# Minibinder design against a Microbacteriaceae head-to-tail adaptor

Target sequence: MADIADFDLLVPIEEIQDITNSPLEKPLALSIAVIATDTVRDFCGWRIATPATETITVDGTGAGELFLPTMHIGNVDSVRLRDAEEDLDVDGYDWATHGTLDRLTGRWPRRRRAVSVTLTHGYAKCPGGIVQALQGAISRGTLAPAGGVTNESTLSAAVSYSRASAGGPAAGLMFLPHELAFLEAHRIPR

Starting binder: SKERKRLKKEMREIEKILDSFQEFASNFLELPEEGEEQKEIKIAKHMKGKKKYYAIREKLIKL

Folding the sequences together gives this model.
């Protein structure tokens, strides 16, 4: 039995459990919520919600600016250059909410995996349009448990559906066009 | 450089547009009086601003 506390969902678990009117549907709704959370983050290219601290390693730009894969920074805890023995002096850089990290005295090295940034990022509350998309995906999935497209000539339907959902284009399979438009608004361009 | 300062100033102005959309997005479910067309307009404005913002990022790296 998967531990509910181990799921890093976009919305509080209580909101997921309150969506269905049946205890028999709650394990399925949770499974869809986990898949939908992963799908949203993969599609948008970043965490979205809720705040978490993590270390992100990016290529250096050779410029005064560095762009992190996030659209909402709460804090930058530390910055370390590749192969350095110590973190950069905090007076040597500054950050902006939308994911920019400026080097105040010089440039970022033009080097692969040059900069490791430990930061806290993510919206405190999941944006409402994404909450609506999650609720819609859960409602549709619990109303049609066989609605996942299955290929009877391959592995079990559950395995095939799970792989497709984890494998990238799942956003177009999971979300309606108006839901995708709101996800796109929170997507980091490629 | 002078061009870099101009681009960073423009970037800060666009950040106000992004912040405005985030405020709308945070209250999305609490705004039942807006029709679907009004929501589409706000999304379109945000997407236009976001496109400009990321284009400026590319210019800054190339300077």
């Amino acid at each position: 039995m998967a531990d509910i506390a181990d799921f890093d969902l976009l919305v509080p678990i209580e909101e997921i459990q309150d969506i269905t009117n049946s205890p028999l549907e709650k394990p399925l709704a949770l499974s869809i919520a986990v898949i939908a959370t992963d799908t949203v983050r993969d599609f948008c290219g970043w965490r979205i919600a809720t705040p978490a601290t993590e270390t992100i390693t990016v290529d250096g730009t050779g410029a005064g600016e560095l762009f992190l894969p996030t659209m909402h920074i709460g804090n930058v805890d530390s910055v370390r250059l590749r192969d350095a023995e110590e973190d950069l002096d905090v007076d040597g850089y500054d950050w902006a909410t939308h994911g920019t990290l400026d080097r105040l005295t010089g440039r970022w090295p033009r080097r692969r995996r040059a900069v490791s940034v430990t930061l806290t990022h993510g919206y405190a509350k999941c944006p409402g349009g994404i909450v609506q998309a999650l609720q819609g995906a859960i409602s549709r999935g619990t109303l049609a448990p066989a609605g996942g497209v299955t290929n009877e000539s391959t592995l079990s339907a559950a395995v095939s559906y799970s792989r497709a959902s984890a494998g990238g284009p799942a956003a177009g399979l999971m979300f309606l066009p108006h839901e995708l438009a709101f996800l796109e608004a929170h997507r980091i361009p490629r | 450089s002078k061009e870099r300062k101009r681009l960073k100033k423009e970037m800060r102005e666009i950040e106000k547009i992004l912040d405005s959309f985030q405020e709308f997005a945070s209250n999305f479910l609490e705004l039942p009086e807006e029709g679907e067309e009004q929501k589409e307009i706000k999304i379109a404005k945000h997407m236009k601003g976001k496109k400009k913002y990321y284009a400026i990022r590319e210019k800054l790296i190339k300077l």

All structures and outcomes here were predicted by computation, not measured.

## Trial 1: Tyr54Met/Arg57Met

Tyr54Met/Arg57Met was expected to be a much weaker binder than the starting baseline. The methionines, both in the binder's second helix, still lay against target Pro189 and Phe67, respectively. However, methionine could not reproduce Arg57's hydrogen bond to the backbone of target His98, and binder Glu15 and Tyr53 also left that histidine. These losses may explain the result, though neither replacement was tested alone.

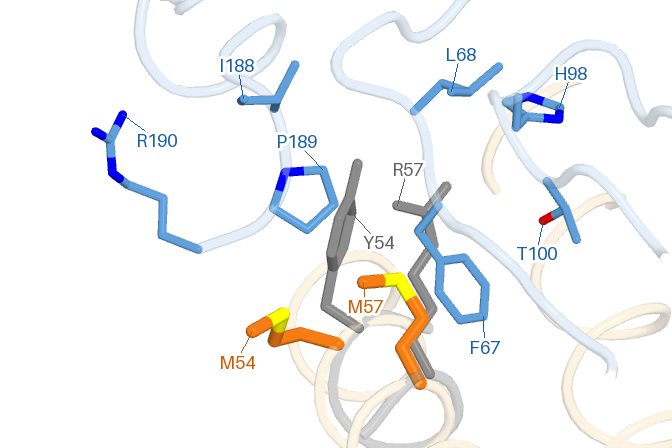
Tyr54Met/Arg57Met near target Phe67, His98 and Pro189, with old side chains gray, new ones orange and target residues blue. In every panel, a dashed line is a polar contact in that particular model; the discussion ignores those that don't recur across predictions.

## Trial 2: Leu18Ala/Ile61Met

Leu18Ala/Ile61Met was predicted to bind far more weakly. Ala18, in the first helix, still touched target His98, while Met61, near the second helix's end, kept target Phe67 but lost target Thr61. Reduced nonpolar packing at either site could be responsible.

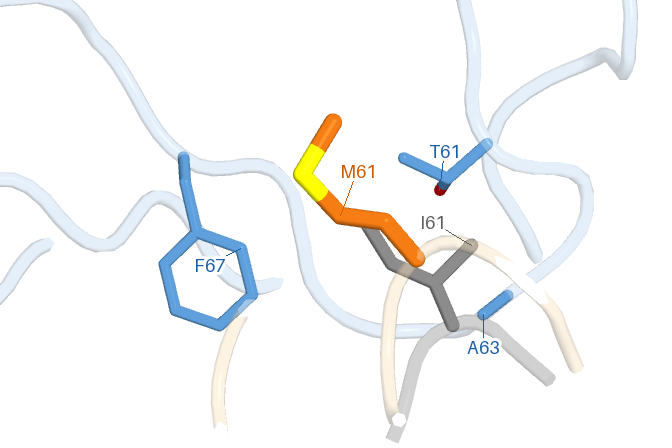
Ile61Met beside target Thr61 and Phe67.

## Trial 3: Lys50Arg

With Lys50Arg, a weaker binder was expected. Arginine preserved lysine's hydrogen bonds from the second helix to the backbone of target Glu184 and Arg187, and added one to Ala185. Binder Tyr53, however, lost its packing on target His98. The bulkier guanidinium group may have disturbed the surrounding fit.

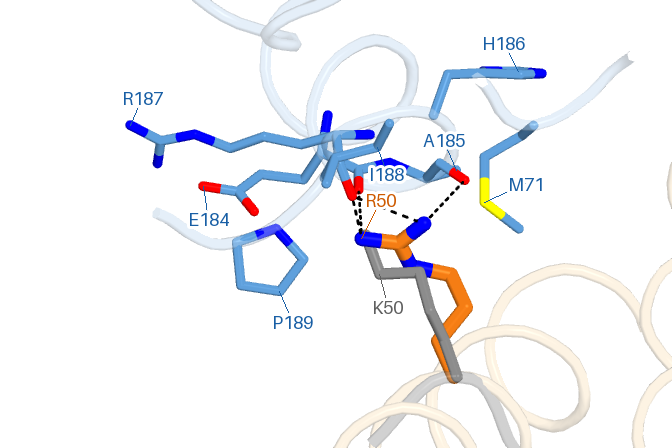
Lys50Arg with target Glu184, Ala185 and Arg187.

## Trial 4: Ser26Met

Ser26Met was expected to bind about as well as the baseline and was not kept. Serine had made no consistent contact from the first helix, whereas methionine reached target Tyr123, Lys125 and Pro127. The added packing brought no evident benefit.

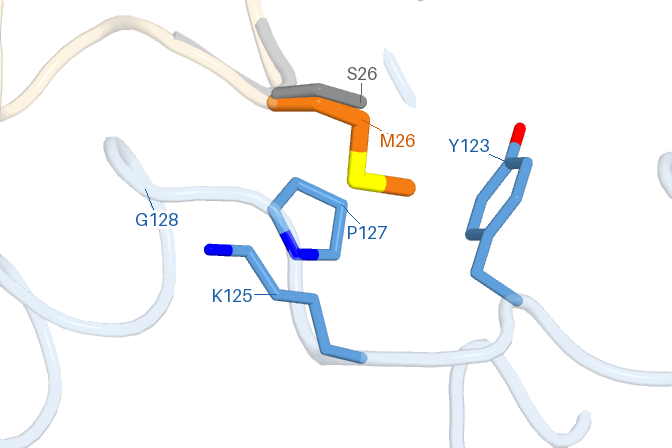
Ser26Met near target Tyr123, Lys125 and Pro127.

## Trial 5: Arg4Phe/Gln22Arg

A much weaker binder was expected from Arg4Phe/Gln22Arg, both in the first helix. Phe4 rested against target Glu65 but could not replace arginine's salt bridge, and binder Leu60 lost contact with that glutamate. Arg22 lay against target His72 and Tyr123 without glutamine's hydrogen bond to the tyrosine. Either lost polar interaction could have mattered.

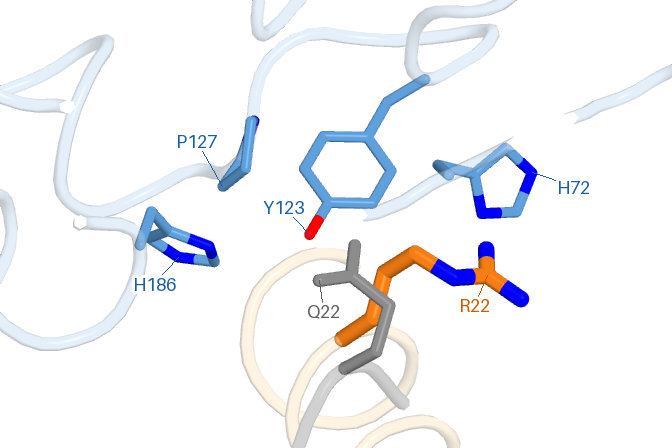
Gln22Arg beside target His72 and Tyr123.

## Trial 6: Phe28Tyr

Phe28Tyr left predicted binding essentially unchanged, so the baseline stood. Both rings packed from the first helix against target Gly128, Gly129 and Phe182, and the added hydroxyl found no hydrogen-bond partner on the target.

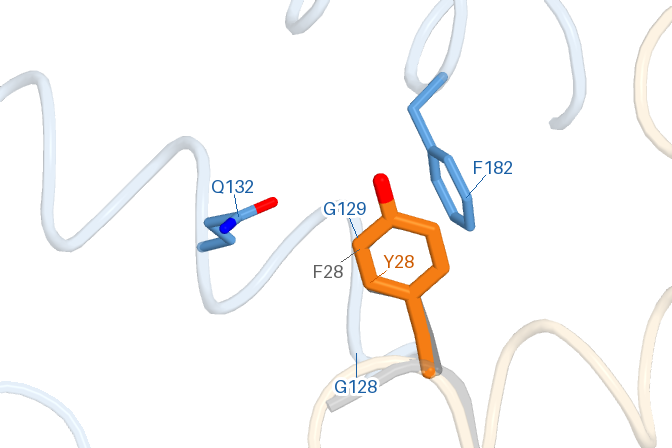
Phe28Tyr against target Gly128, Gly129 and Phe182.

## Trial 7: Lys50Ile/Leu60Ala

Lys50Ile/Leu60Ala was expected to be a far weaker binder. It could not be placed reliably on the target, so its contacts were unknown. Isoleucine lacks the amino group with which Lys50 had bonded to the target backbone, and alanine has less reach than Leu60, which had touched target Glu65.

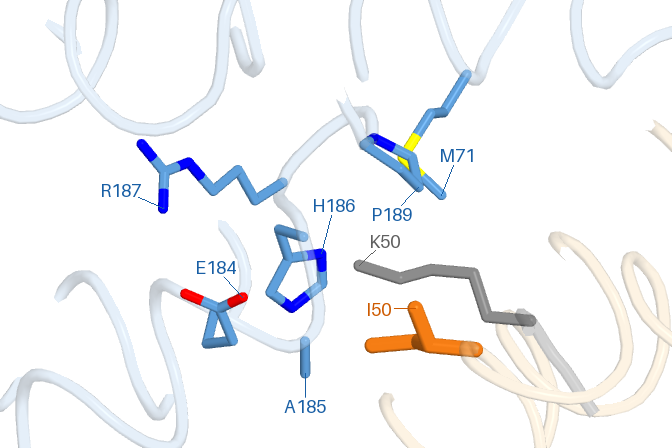
Lys50Ile near target Glu184 and Arg187, with the variant overlaid on the earlier pose.

## Trial 8: Tyr53Asn/Ile61Lys

Predicted binding fell sharply with Tyr53Asn/Ile61Lys, and the binding position was again uncertain. These second-helix replacements removed a ring that had rested on target His98 and put a charge where isoleucine had met target Thr61 and Phe67. Both sites may prefer nonpolar surface.

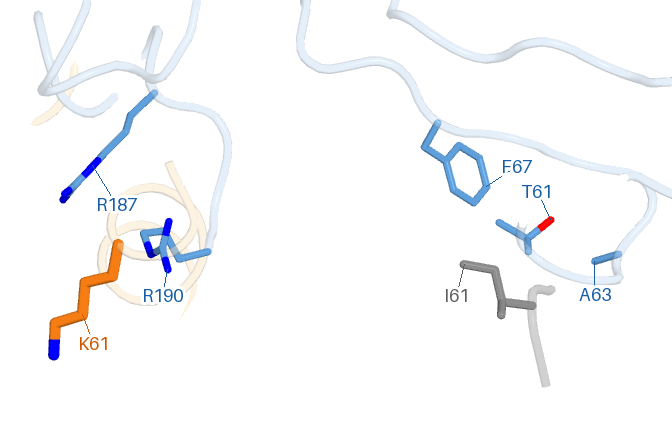
Ile61Lys near target Thr61 and Phe67, with the variant superimposed on the earlier pose.

## Trial 9: Arg4Ala/Glu15Tyr

Arg4Ala/Glu15Tyr was expected to be a weaker binder. Tyr15, in the first helix, extended glutamate's contact with target His98 to Ala96, but Ala4 had no lasting contact. As in trial 5, the salt bridge from position 4 to target Glu65 was gone, suggesting it was useful despite the like charge of nearby target Arg107. The tyrosine could also have contributed to the decline.

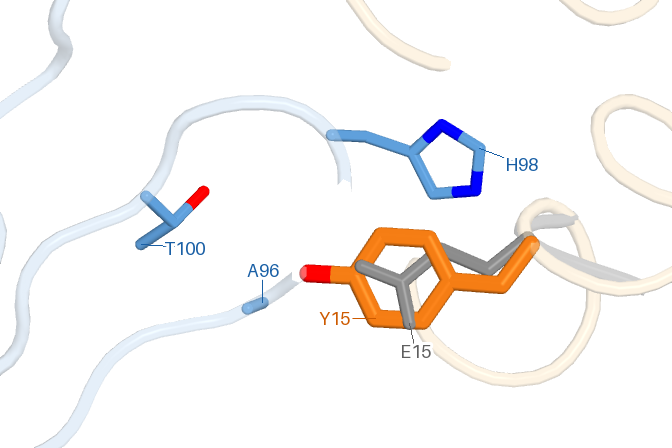
Glu15Tyr beside target Ala96 and His98.

## Trial 10: Lys8Gln/Phe28Ser

For Lys8Gln/Phe28Ser, the expectation was a much weaker binder. Lys8, in the first helix, had formed salt bridges with target Glu65 and Asp102; neutral glutamine only hydrogen-bonded to Glu65. Ser28 merely grazed target Gly128, abandoning Gly129 and Phe182. Lost charge pairing and lost hydrophobic cover were both plausible causes.

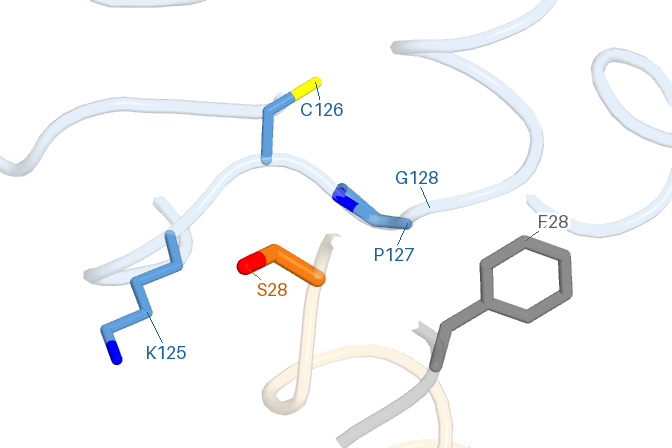
Phe28Ser near target Pro127 and Gly128, with the old binder overlaid on the new pose.

## Trial 11: Gln22Met

Gln22Met was predicted to be a weaker binder. Methionine packed against target Tyr123 and His186 but gave up glutamine's hydrogen bond to Tyr123, suggesting that packing alone served this position less well than a polar bond.

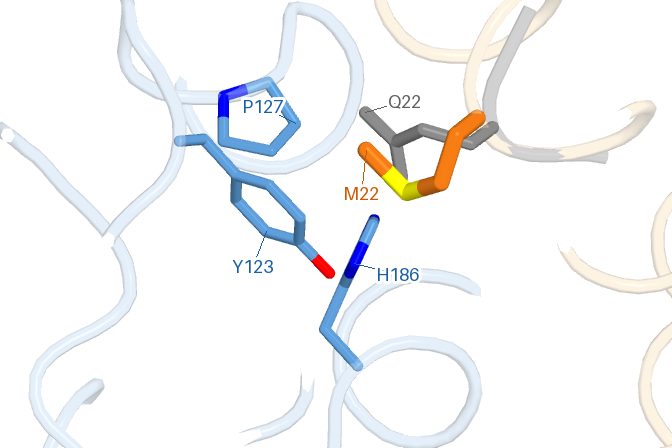
Gln22Met beside target Tyr123 and His186.

## Trial 12: Gln22Glu

Gln22Glu was expected to be a stronger binder and became the baseline. Glutamate stayed against target Tyr123 but hydrogen-bonded to target His72 instead, while binder Tyr53 gained a bond to the backbone of target His98. A carboxylate may suit His72 particularly well: glutamine, methionine and arginine all lack its negative charge.

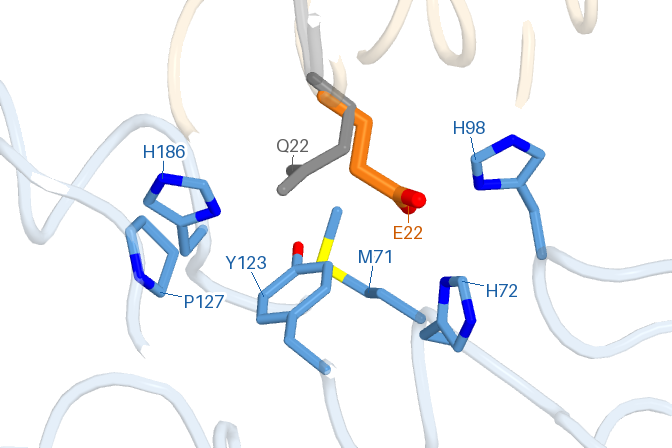
Gln22Glu with target His72 and Tyr123.

## Trial 13: Leu18Met

Leu18Met was expected to bind much like the new baseline and was not adopted. Methionine, similar in size and also nonpolar, maintained leucine's contact with target His98. Binder Tyr53 lost its new backbone hydrogen bond at no apparent cost.

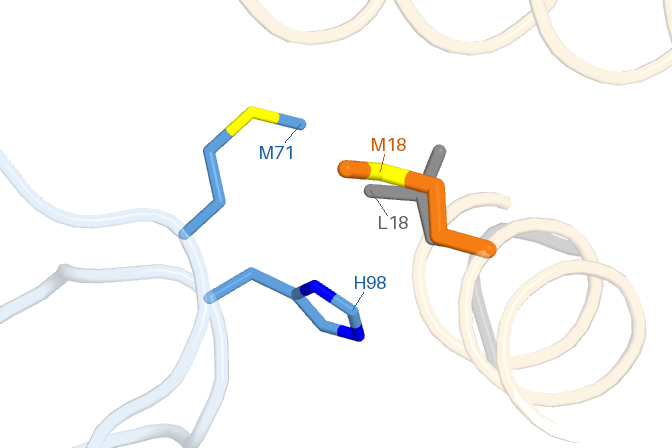
Leu18Met near target Met71 and His98.

## Trial 14: Leu18Tyr

A weaker binder was predicted for Leu18Tyr. The ring reached target Met71 as well as His98, but binder Tyr53 lost its packing on His98 and its hydrogen bonds to that residue's backbone and to target Thr100. Tyrosine may have crowded a space that accommodated leucine or methionine.

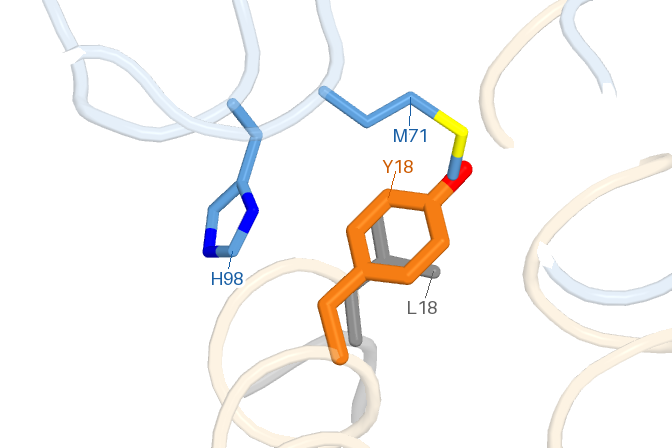
Leu18Tyr against target Met71 and His98.

## Trial 15: Ala25Ser/Leu60Pro

Ala25Ser/Leu60Pro was expected to be a much weaker binder, and no dependable complex emerged. Ala25, in the first helix, had made a backbone-to-backbone hydrogen bond with target Gly128, a close approach that serine might disturb. Proline could have distorted the second helix where Leu60 had met target Glu65. The two effects could not be separated.

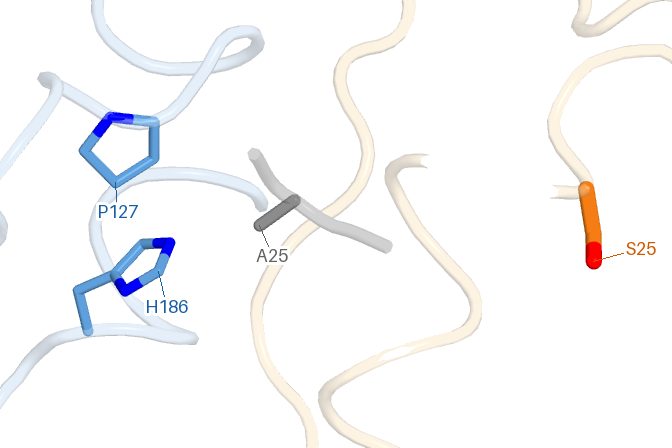
Ala25Ser near target Pro127 and His186, with the variant placed on the earlier pose.

## Trial 16: Phe28Leu/Ile43Leu

With Phe28Leu/Ile43Leu, a stronger binder was expected, and both replacements joined Glu22 in the baseline. Leu28 kept target Gly128 but left Gly129 and Phe182, while position 43, in the second helix, shifted from target Phe182 to Ala181. Binder Ala25 gained packing on target Pro127 and Lys50 on Pro189, although Tyr54 left target Ile188. The helices may have seated better, but the contacts did not clearly explain the gain or assign it to either leucine.

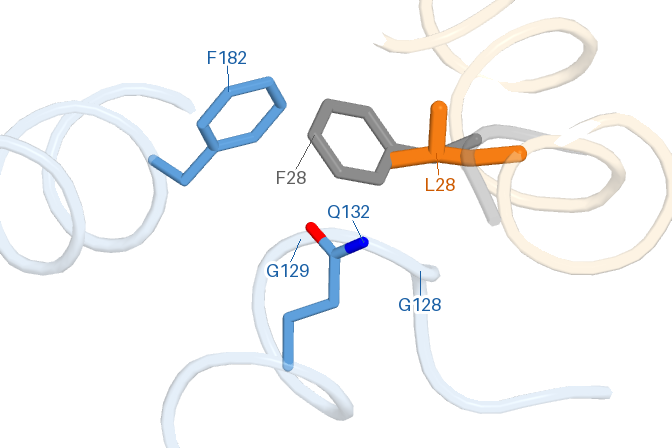
Phe28Leu near target Gly128, Gly129 and Phe182.

## Trial 17: Ile61Leu

Ile61Leu was expected to be a comparable binder, and isoleucine was retained. Leucine preserved the packing on target Phe67 and added target Thr61, which the current baseline did not touch. Either branched hydrophobic side chain appeared adequate.

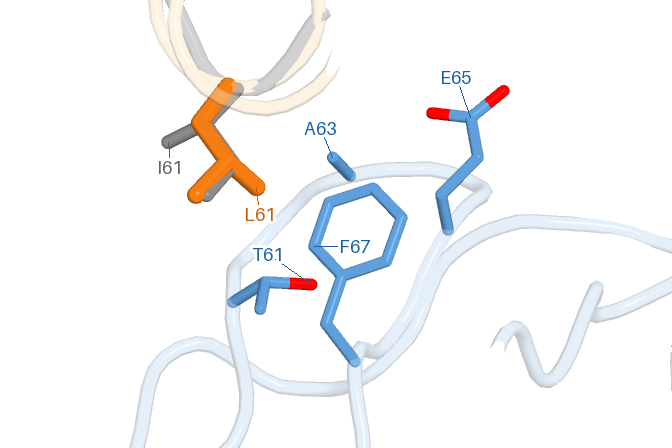
Ile61Leu beside target Thr61 and Phe67.

## Gln22Glu/Phe28Leu/Ile43Leu

The best design carried these three replacements. It had a confidently modelled interface and was expected to be a stronger binder than the starting design.

Final binder: SKERKRLKKEMREIEKILDSFEEFASNLLELPEEGEEQKEIKLAKHMKGKKKYYAIREKLIKL

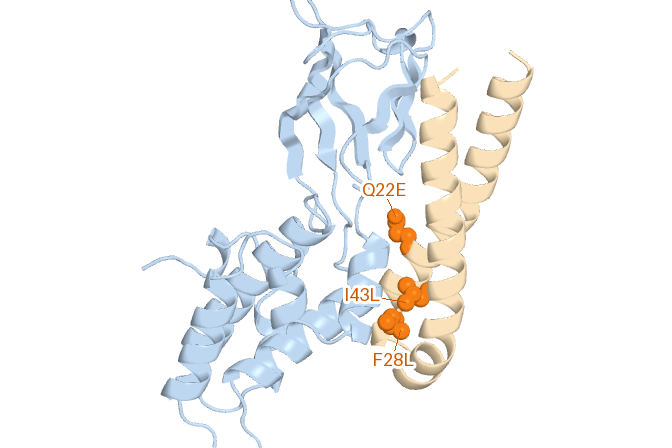
The final complex, with the target pale blue, the binder pale orange and side chains differing from the start as orange spheres.

## What this target wants from a binder

Along the first helix, the predictions favored positive charges at binder positions 4 and 8, facing target Glu65 and Asp102, and leucine or methionine at 18, against target His98. The clearest single gain came from glutamate at 22, bonded to target His72. Small Ala25 and hydrophobic Leu28 lay against target Gly128, with Leu28 favored in combination with Leu43 on target Ala181. Binder Phe21, Leu29, His46 and Met47 also packed at the interface but were never varied.

Along the second helix, the predictions favored Lys50 for bonding to the backbone of target Glu184 and Arg187, and isoleucine or leucine at 61 against target Phe67. They also supported keeping binder Tyr53 and Arg57 at target His98, Tyr54 at Pro189 and Leu60 at Glu65, although these were changed only in pairs.

The predictions disfavored tyrosine at binder position 18, methionine at 22 and arginine at 50. Paired trials also argued against removing the charges at 4 and 8, shrinking 28 to serine, or introducing proline at 60 or lysine at 61. Extra contacts alone did not reliably improve predicted binding, particularly when binder Tyr53 lost its packing on target His98.